User: An arginine on a target helix lies amid this site, flanked by hydrophobic side chains. The target is an ORF6C domain-containing protein from Planococcaceae, and the binder is a nanobody, numbered sequentially.

Target: MLPLQLRLRKAVSTRVYEMTDDPDARQVYFRLLYAALKRRYHVRSYREIKQSQLQDALRFIENWRGGYYE

Starting binder: EVQLVESGGGLVQPGGSLRLSCAASGRTSSTYFMAWFRQAPGQEREFVAGILLKSGLILYADSVRGRFTNSRDNSKNTLYLQMNSLRAEDTAVYYCAAEQGRSDDYDDFTGAIDYWGQGTLVTVSS

Here is the predicted structure of the unmutated complex.
């Protein structure tokens, strides 16, 4: 795994764990955030995000407010 | 061994409303997550709304937050999607989805889904 990909995975995990303590919800939030990354950068996997996009991707992850519940 | 049947799609003008239904049958007792996805022509299926069946937690994509309401009738094994304030970009085939087994590959949401319905078309046209 490239250092870039590790930074993205760590950022995603940090954000998802901030959003909920429910393990089942975390599983869905992980999927939603990875889907949001793929849509934002027009890629089929987060592994295709490039080094030049990293700072923007980290900022996007930190501010992501994806799903919510009632 | 789970069957999902969607209904309620149709043609509607912008600003209008539709209510989609997904009737689930078969061995549904082990399902932990049900959801709506949608697919516009030339696009990948994207998550719209979901519900964790054990806790009742409801989740929405950002693009539909505040406009769509996901709900479930526990007695009828039916998932509903109330769609309000419809826009042209909501035009898509809407699919009901169910997940029974957990997947560790978070990069492939649609690949984690065990059962899909055949879809119901929603067209929002001015």
């Amino acid at each position: 795994m490239l250092p870039l990909q590790l930074r993205l995975r760590k950022a995603v995990s940090t954000r998802v764990y901030e959003m909920t303590d429910d393990p089942d919800a975390r599983q869905v939030y992980f999927r939603l955030l990875y889907a949001a990354l793929k849509r934002r950068y027009h890629v089929r996997s987060y592994r295709e995000i490039k080094q030049s996009q990293l700072q923007d991707a980290l900022r996007f992850i930190e501010n992501w407010r994806g799903g919510y519940y009632e | 061994e789970v069957q999902l049947v969607e209904s309620g799609g149709g043609l509607v003008q912008p600003g209008g409303s539709l209510r989609l239904s997904c009737a689930a049958s078969g061995r549904t007792s082990s399902t932990y997550f049900m959801a709506w996805f949608r697919q516009a022509p030339g696009q990948e299926r994207e998550f719209v709304a979901g519900i964790l069946l054990k806790s009742g937690l409801i989740l929405y994509a950002d693009s539909v937050r505040g406009r769509f309401t996901n709900s479930r009738d526990n007695s009828k094994n039916t998932l509903y999607l109330q769609m309000n304030s419809l826009r042209a970009e909501d035009t898509a085939v809407y699919y009901c989805a169910a997940e029974q087994g957990r997947s560790d590959d978070y990069d492939d949401f649609t690949g984690a889904i065990d059962y899909w319905g055949q879809g119901t078309l929603v067209t929002v046209s001015s």

Advisor: That arginine is the target's R31. Every structure and binding effect here is computed, not measured. Each variant is compared with the reference, the best design so far.

User: How would you characterise the impact of R102E+Y106L on the bound state?

Advisor: It is predicted to be destabilised. In CDR3, R102 forms a salt bridge with target D24, and Y106 lies against target Q27, F30, R31 and Y34. Glutamate might repel D24 and leucine covers less surface, but the variant has no reliable pose to confirm either.

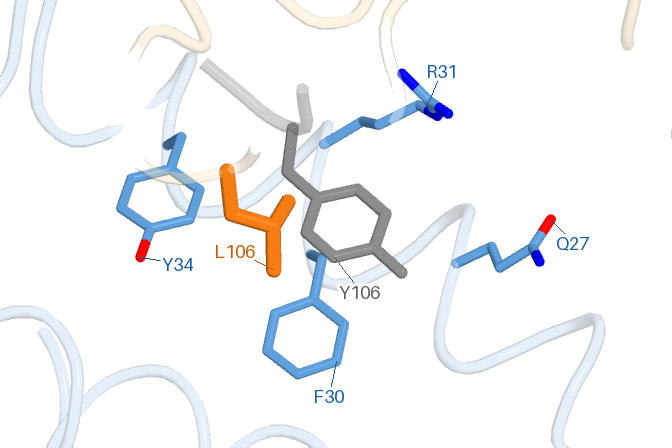
Y106L beside target Q27, F30, R31 and Y34, with the old side chain gray, the new orange and the target blue. Each close-up shows one of several predicted models, with close polar atoms joined by dashes; the discussion ignores those that don't recur across predictions.

User: Is F109Q's binding stronger or weaker?

Advisor: Weaker, by prediction. This CDR3 ring rests on target R31 and L32, a largely nonpolar surface that probably suits glutamine poorly. The new pose is uncertain.

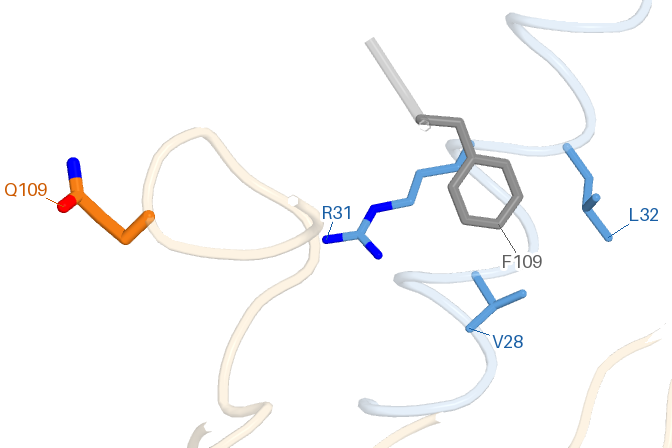
F109Q overlaid on the earlier pose, near target V28, R31 and L32.

User: Imagine the reference with S55I+L59Y+E99I+Y106G. How would affinity compare?

Advisor: Lower affinity is expected, with no dependable pose. The variant removes E99's salt bridge to target R31 and the Y106 ring, and enlarges CDR2's L59 against target V28 and Y29. S55 only grazes the target. No single mutation can be blamed.

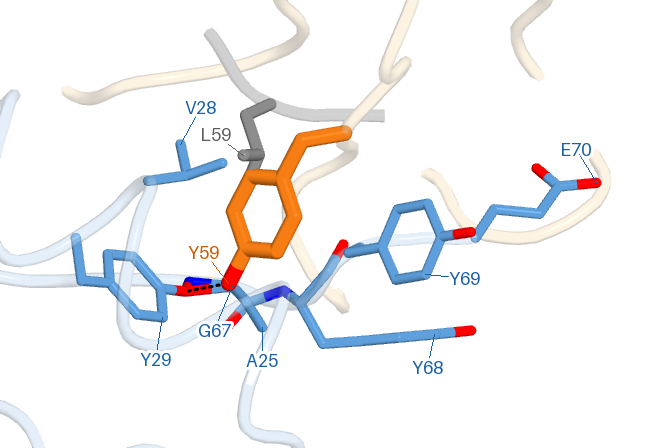
L59Y among target A25, V28, Y29 and G67 to E70.

User: What does Y32M do to binding?

Advisor: Nothing notable in the prediction. CDR1's Y32 hydrogen-bonds to target Q27, while methionine makes no lasting contact, so that bond seems dispensable. The reference stays.

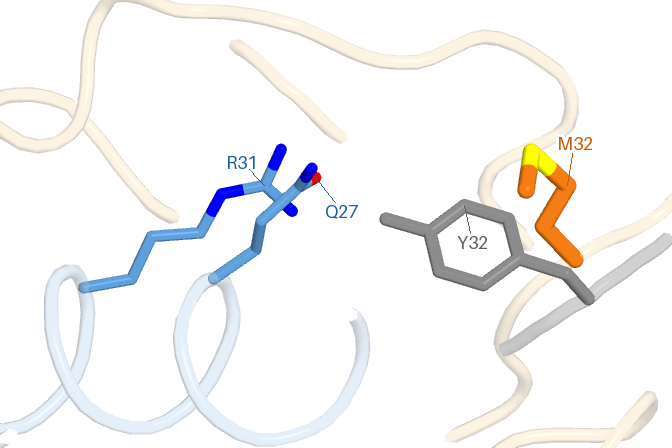
Y32M near target Q27 and R31.

User: How would binding shift with Y32R+L59N+Y106D+F109W?

Advisor: It is predicted to weaken. Polar groups replace the packing side chains at 59 and 106, and the ring against target L32 grows. Without a trustworthy pose, the cause stays open.

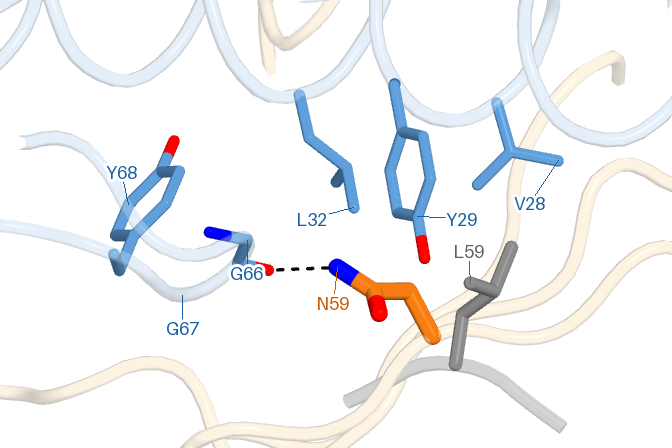
L59N near target V28, Y29, L32 and G66 to Y68.

User: How does R102S+D107E affect the bound state?

Advisor: The model destabilises it and finds no clear pose. Serine cannot keep the salt bridge to target D24, and glutamate lengthens a CDR3 residue that contacts target K38, S45 and Y46. Their effects cannot be separated.

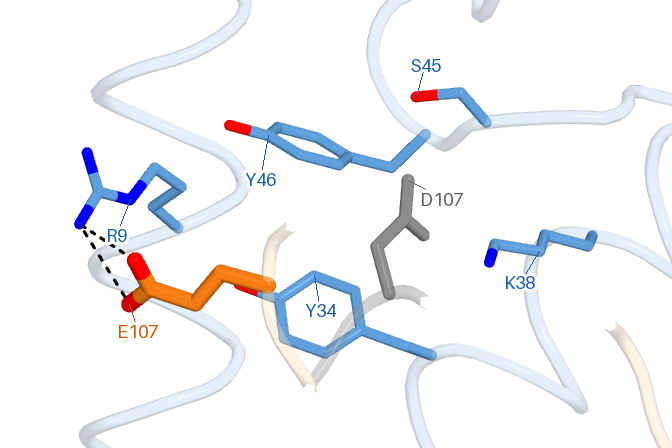
D107E near target R9, Y34, K38, S45 and Y46.

User: Stronger or weaker for S55H?

Advisor: Neither; predicted binding is about equal, so the reference stands. CDR2's S55 only brushes target D22, suggesting little is at stake, though the histidine's placement is uncertain.

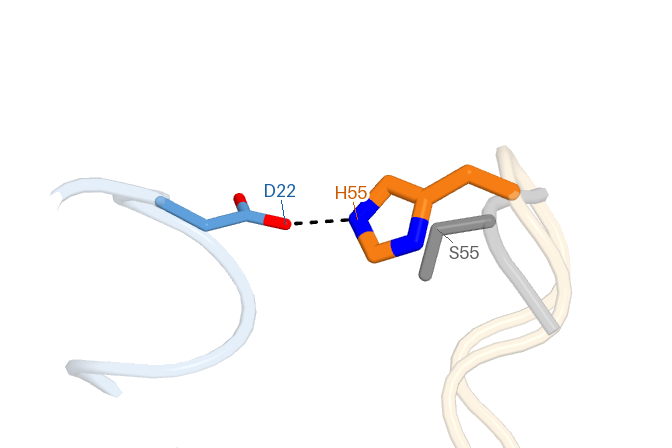
S55H beside target D22.

User: Suppose only L57R differs. How would affinity compare?

Advisor: Predicted affinity is higher, making this the reference. CDR2's leucine touches target A25 and Y69. Arginine keeps the Y69 contact and hydrogen-bonds to target Y29, plausibly helping by pairing a long nonpolar stem with a polar tip. Binder Y106 also replaces S103 in bonding to target Q27.

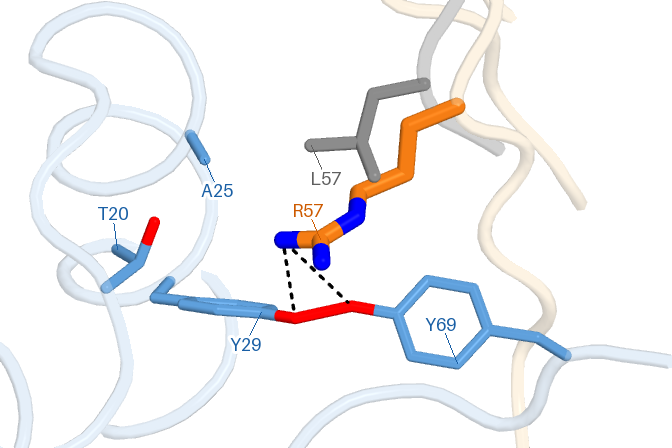
L57R among target T20, A25, Y29 and Y69.

User: What does Y32K+R57W+R102Y+Y106L do?

Advisor: It weakens modelled binding and leaves the pose unresolved. Both arginines go, which bond to target Y29 and D24, as do the tyrosines against target D24 and the Q27 to Y34 stretch. Any of these losses could matter.

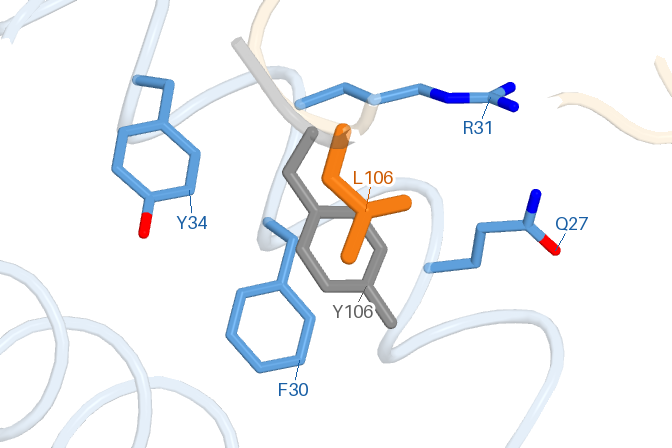
Y106L near target Q27, F30, R31 and Y34.

User: How would binding shift with Y32W?

Advisor: It is expected to weaken sharply. Y32 now sits against target D24. Since methionine is tolerated in the starting design, tryptophan's rigid bulk may be the trouble, though no firm pose shows this.

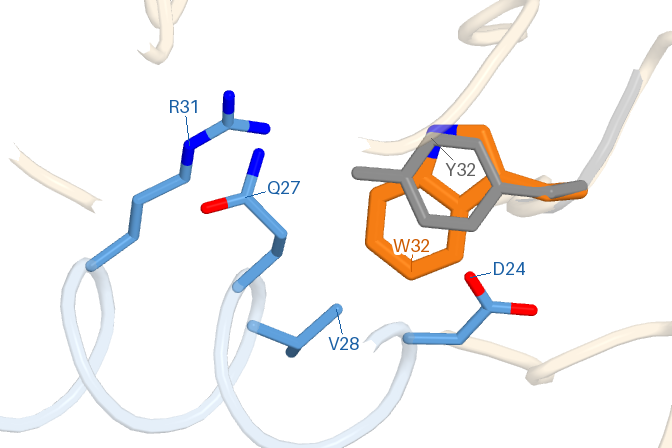
Y32W overlaid on the earlier pose, near target D24, Q27, V28 and R31.

User: What is the impact of K54R+E99D on the bound state?

Advisor: It is stabilised in the prediction, and both mutations carry forward. CDR2's K54 hardly reaches target D24, whereas arginine forms a salt bridge there as binder R102 loses its own. The shorter D99 still pairs with target R31, and binder Y32 gains contacts with target Q27 and V28. Neither mutation earns sole credit.

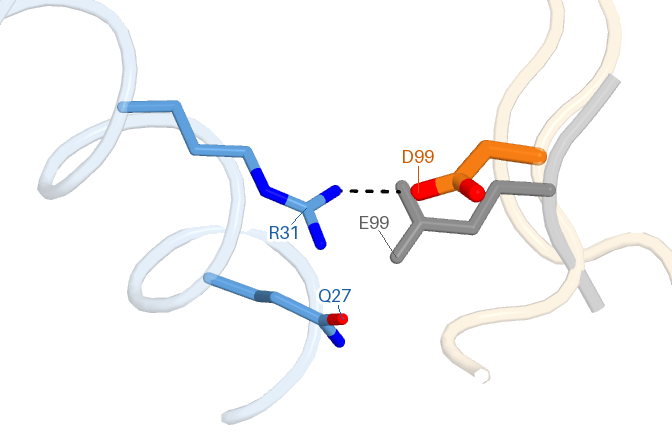
E99D near target Q27 and R31.

User: Is L52F+I58V stronger or weaker?

Advisor: Weaker, as computed. In CDR2, F52 adds target V28 and Y69 to leucine's D24 and A25 contacts, and the previously peripheral position 58 gains a backbone bond to target E70. But binder L59 leaves target V28, and R57 loses a bond it now makes to target T20. The ring may crowd its neighbours.

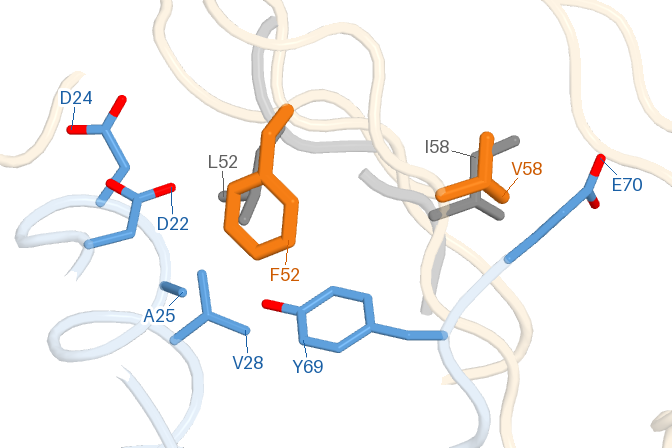
L52F and I58V near target D22, D24, A25, V28, Y69 and E70.

User: Imagine Y106L alone. How would affinity compare?

Advisor: Far lower affinity is predicted, with no convincing pose. Tyrosine spans target Q27, F30, R31 and Y34, and in this setting the smaller leucine apparently cannot replace it.

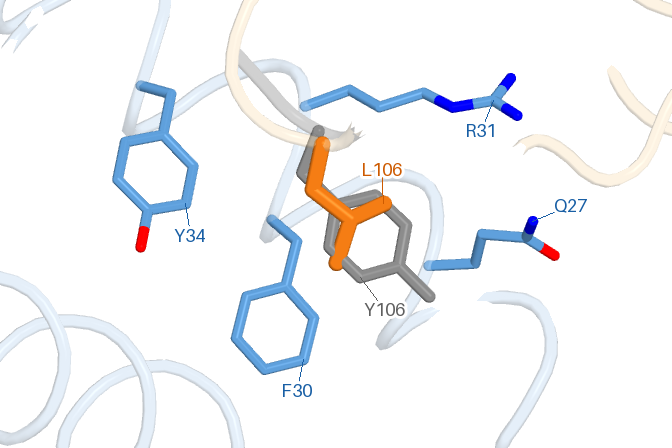
Y106L against target Q27, F30, R31 and Y34.

User: What does L59I+F109S do to binding?

Advisor: It greatly weakens predicted binding, and the binder shifts. I59 keeps target V28 but trades Y29 for A25. S109 hydrogen-bonds to target R31 and K38 but gives up the ring's packing on R31 and L32. As with F109Q, polarity seems a poor substitute, although I59 may contribute.

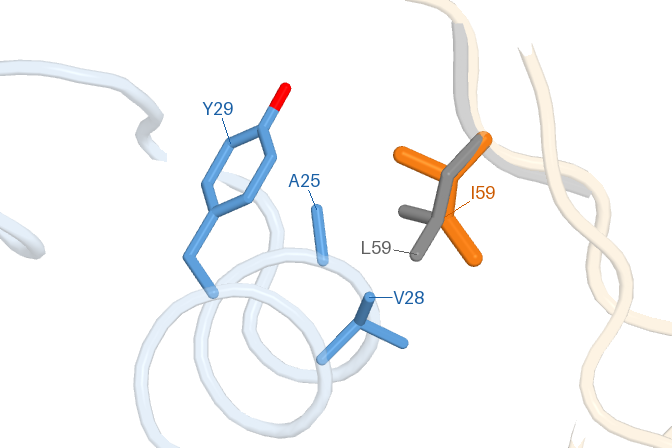
L59I near target A25, V28 and Y29, with the old binder overlaid on the new pose.

User: How would binding shift with F33Y+R54G+D99E+S103D?

Advisor: It is expected to drop steeply. Glycine removes the salt bridge to target D24, a hydroxyl joins the CDR1 ring on target V28, and both CDR3 mutations alter partners of target R31. No reliable pose distinguishes these effects.

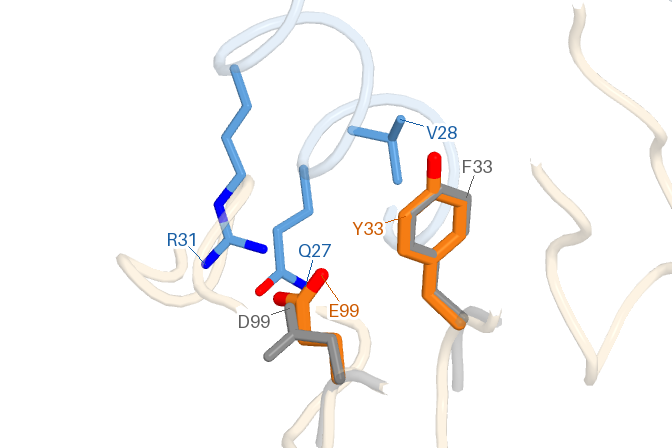
D99E and F33Y overlaid on the earlier pose, near target Q27, V28 and R31.

User: How does F33M+L52E+L59R+A112E affect the bound state?

Advisor: It is strongly destabilised in the model, with the pose undetermined. Charges replace the leucines on target D24, A25, V28 and Y29, plausibly a costly exchange. The ring on V28 also goes, and A112, which skims target R31, turns acidic.

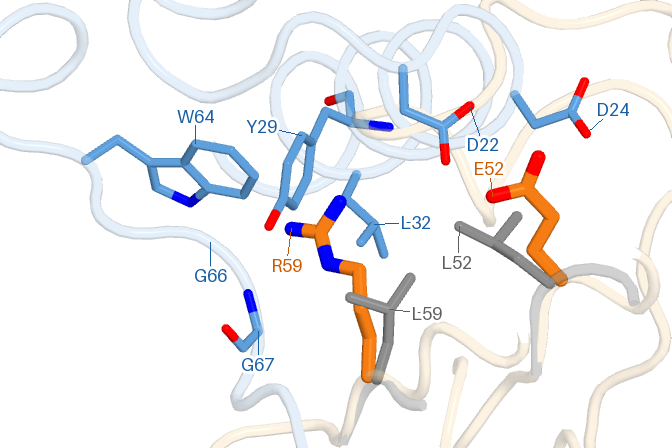
L59R and L52E overlaid on the earlier pose, near target D22, D24, Y29, L32, W64, G66 and G67.

User: Stronger or weaker for F33L+R57L+Y106L+D107E?

Advisor: Stronger, by prediction, and it becomes the reference. L33 keeps target V28, while L57 keeps target Y69 but loses the T20 bond. L106 covers only target Q27 and F30. E107 gives up target S45, retains K38 and Y46, packs against Y34 and reaches R47 for a salt bridge. Binder D105 and F109 gain contacts with target R31 and V28, respectively. These gains may offset the missing tyrosine, but no mutation's share is isolated.

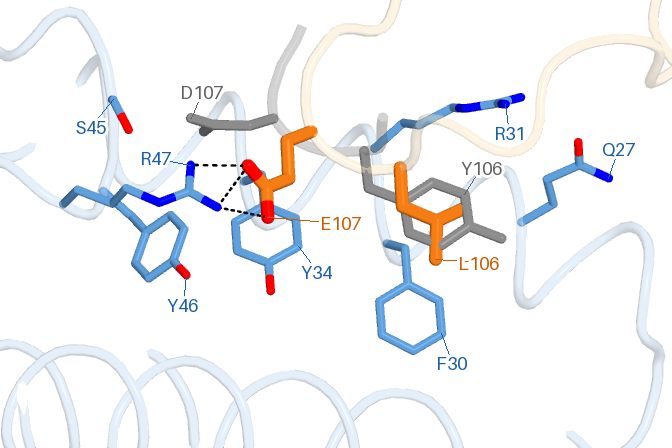
D107E and Y106L near target Q27, F30, R31, Y34, S45, Y46 and R47.

User: Which design is best overall?

Advisor: That one, carrying F33L+K54R+E99D+Y106L+D107E. It is predicted to bind far better than the start, with moderate confidence in its interface.

Final binder: EVQLVESGGGLVQPGGSLRLSCAASGRTSSTYLMAWFRQAPGQEREFVAGILLRSGLILYADSVRGRFTNSRDNSKNTLYLQMNSLRAEDTAVYYCAADQGRSDDLEDFTGAIDYWGQGTLVTVSS

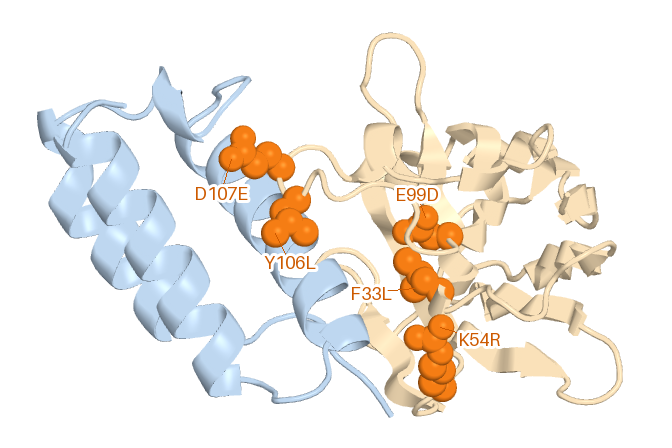
The final complex, target pale blue and binder pale orange, with side chains that differ from the start as orange spheres.

User: What does this target want from a binder?

Advisor: The predictions favor a hydrophobic centre bordered by complementary charges. Binder L33, F47, L52, L59 and F109 cover target A25, V28, Y29 and L32. Around them, R54 pairs with target D24, D99 with R31, and E107 with R47. Position 57 takes leucine or arginine against target Y69, and binder 58 and 60 make backbone bonds to that loop.

They disfavor tryptophan at 32 and polar residues at 109, and, less certainly, bulk at 52 or charges at 52 and 59. Position 106 depends on its neighbours: leucine is costly alone, yet fits the best design, where E107 takes over the contact with target Y34.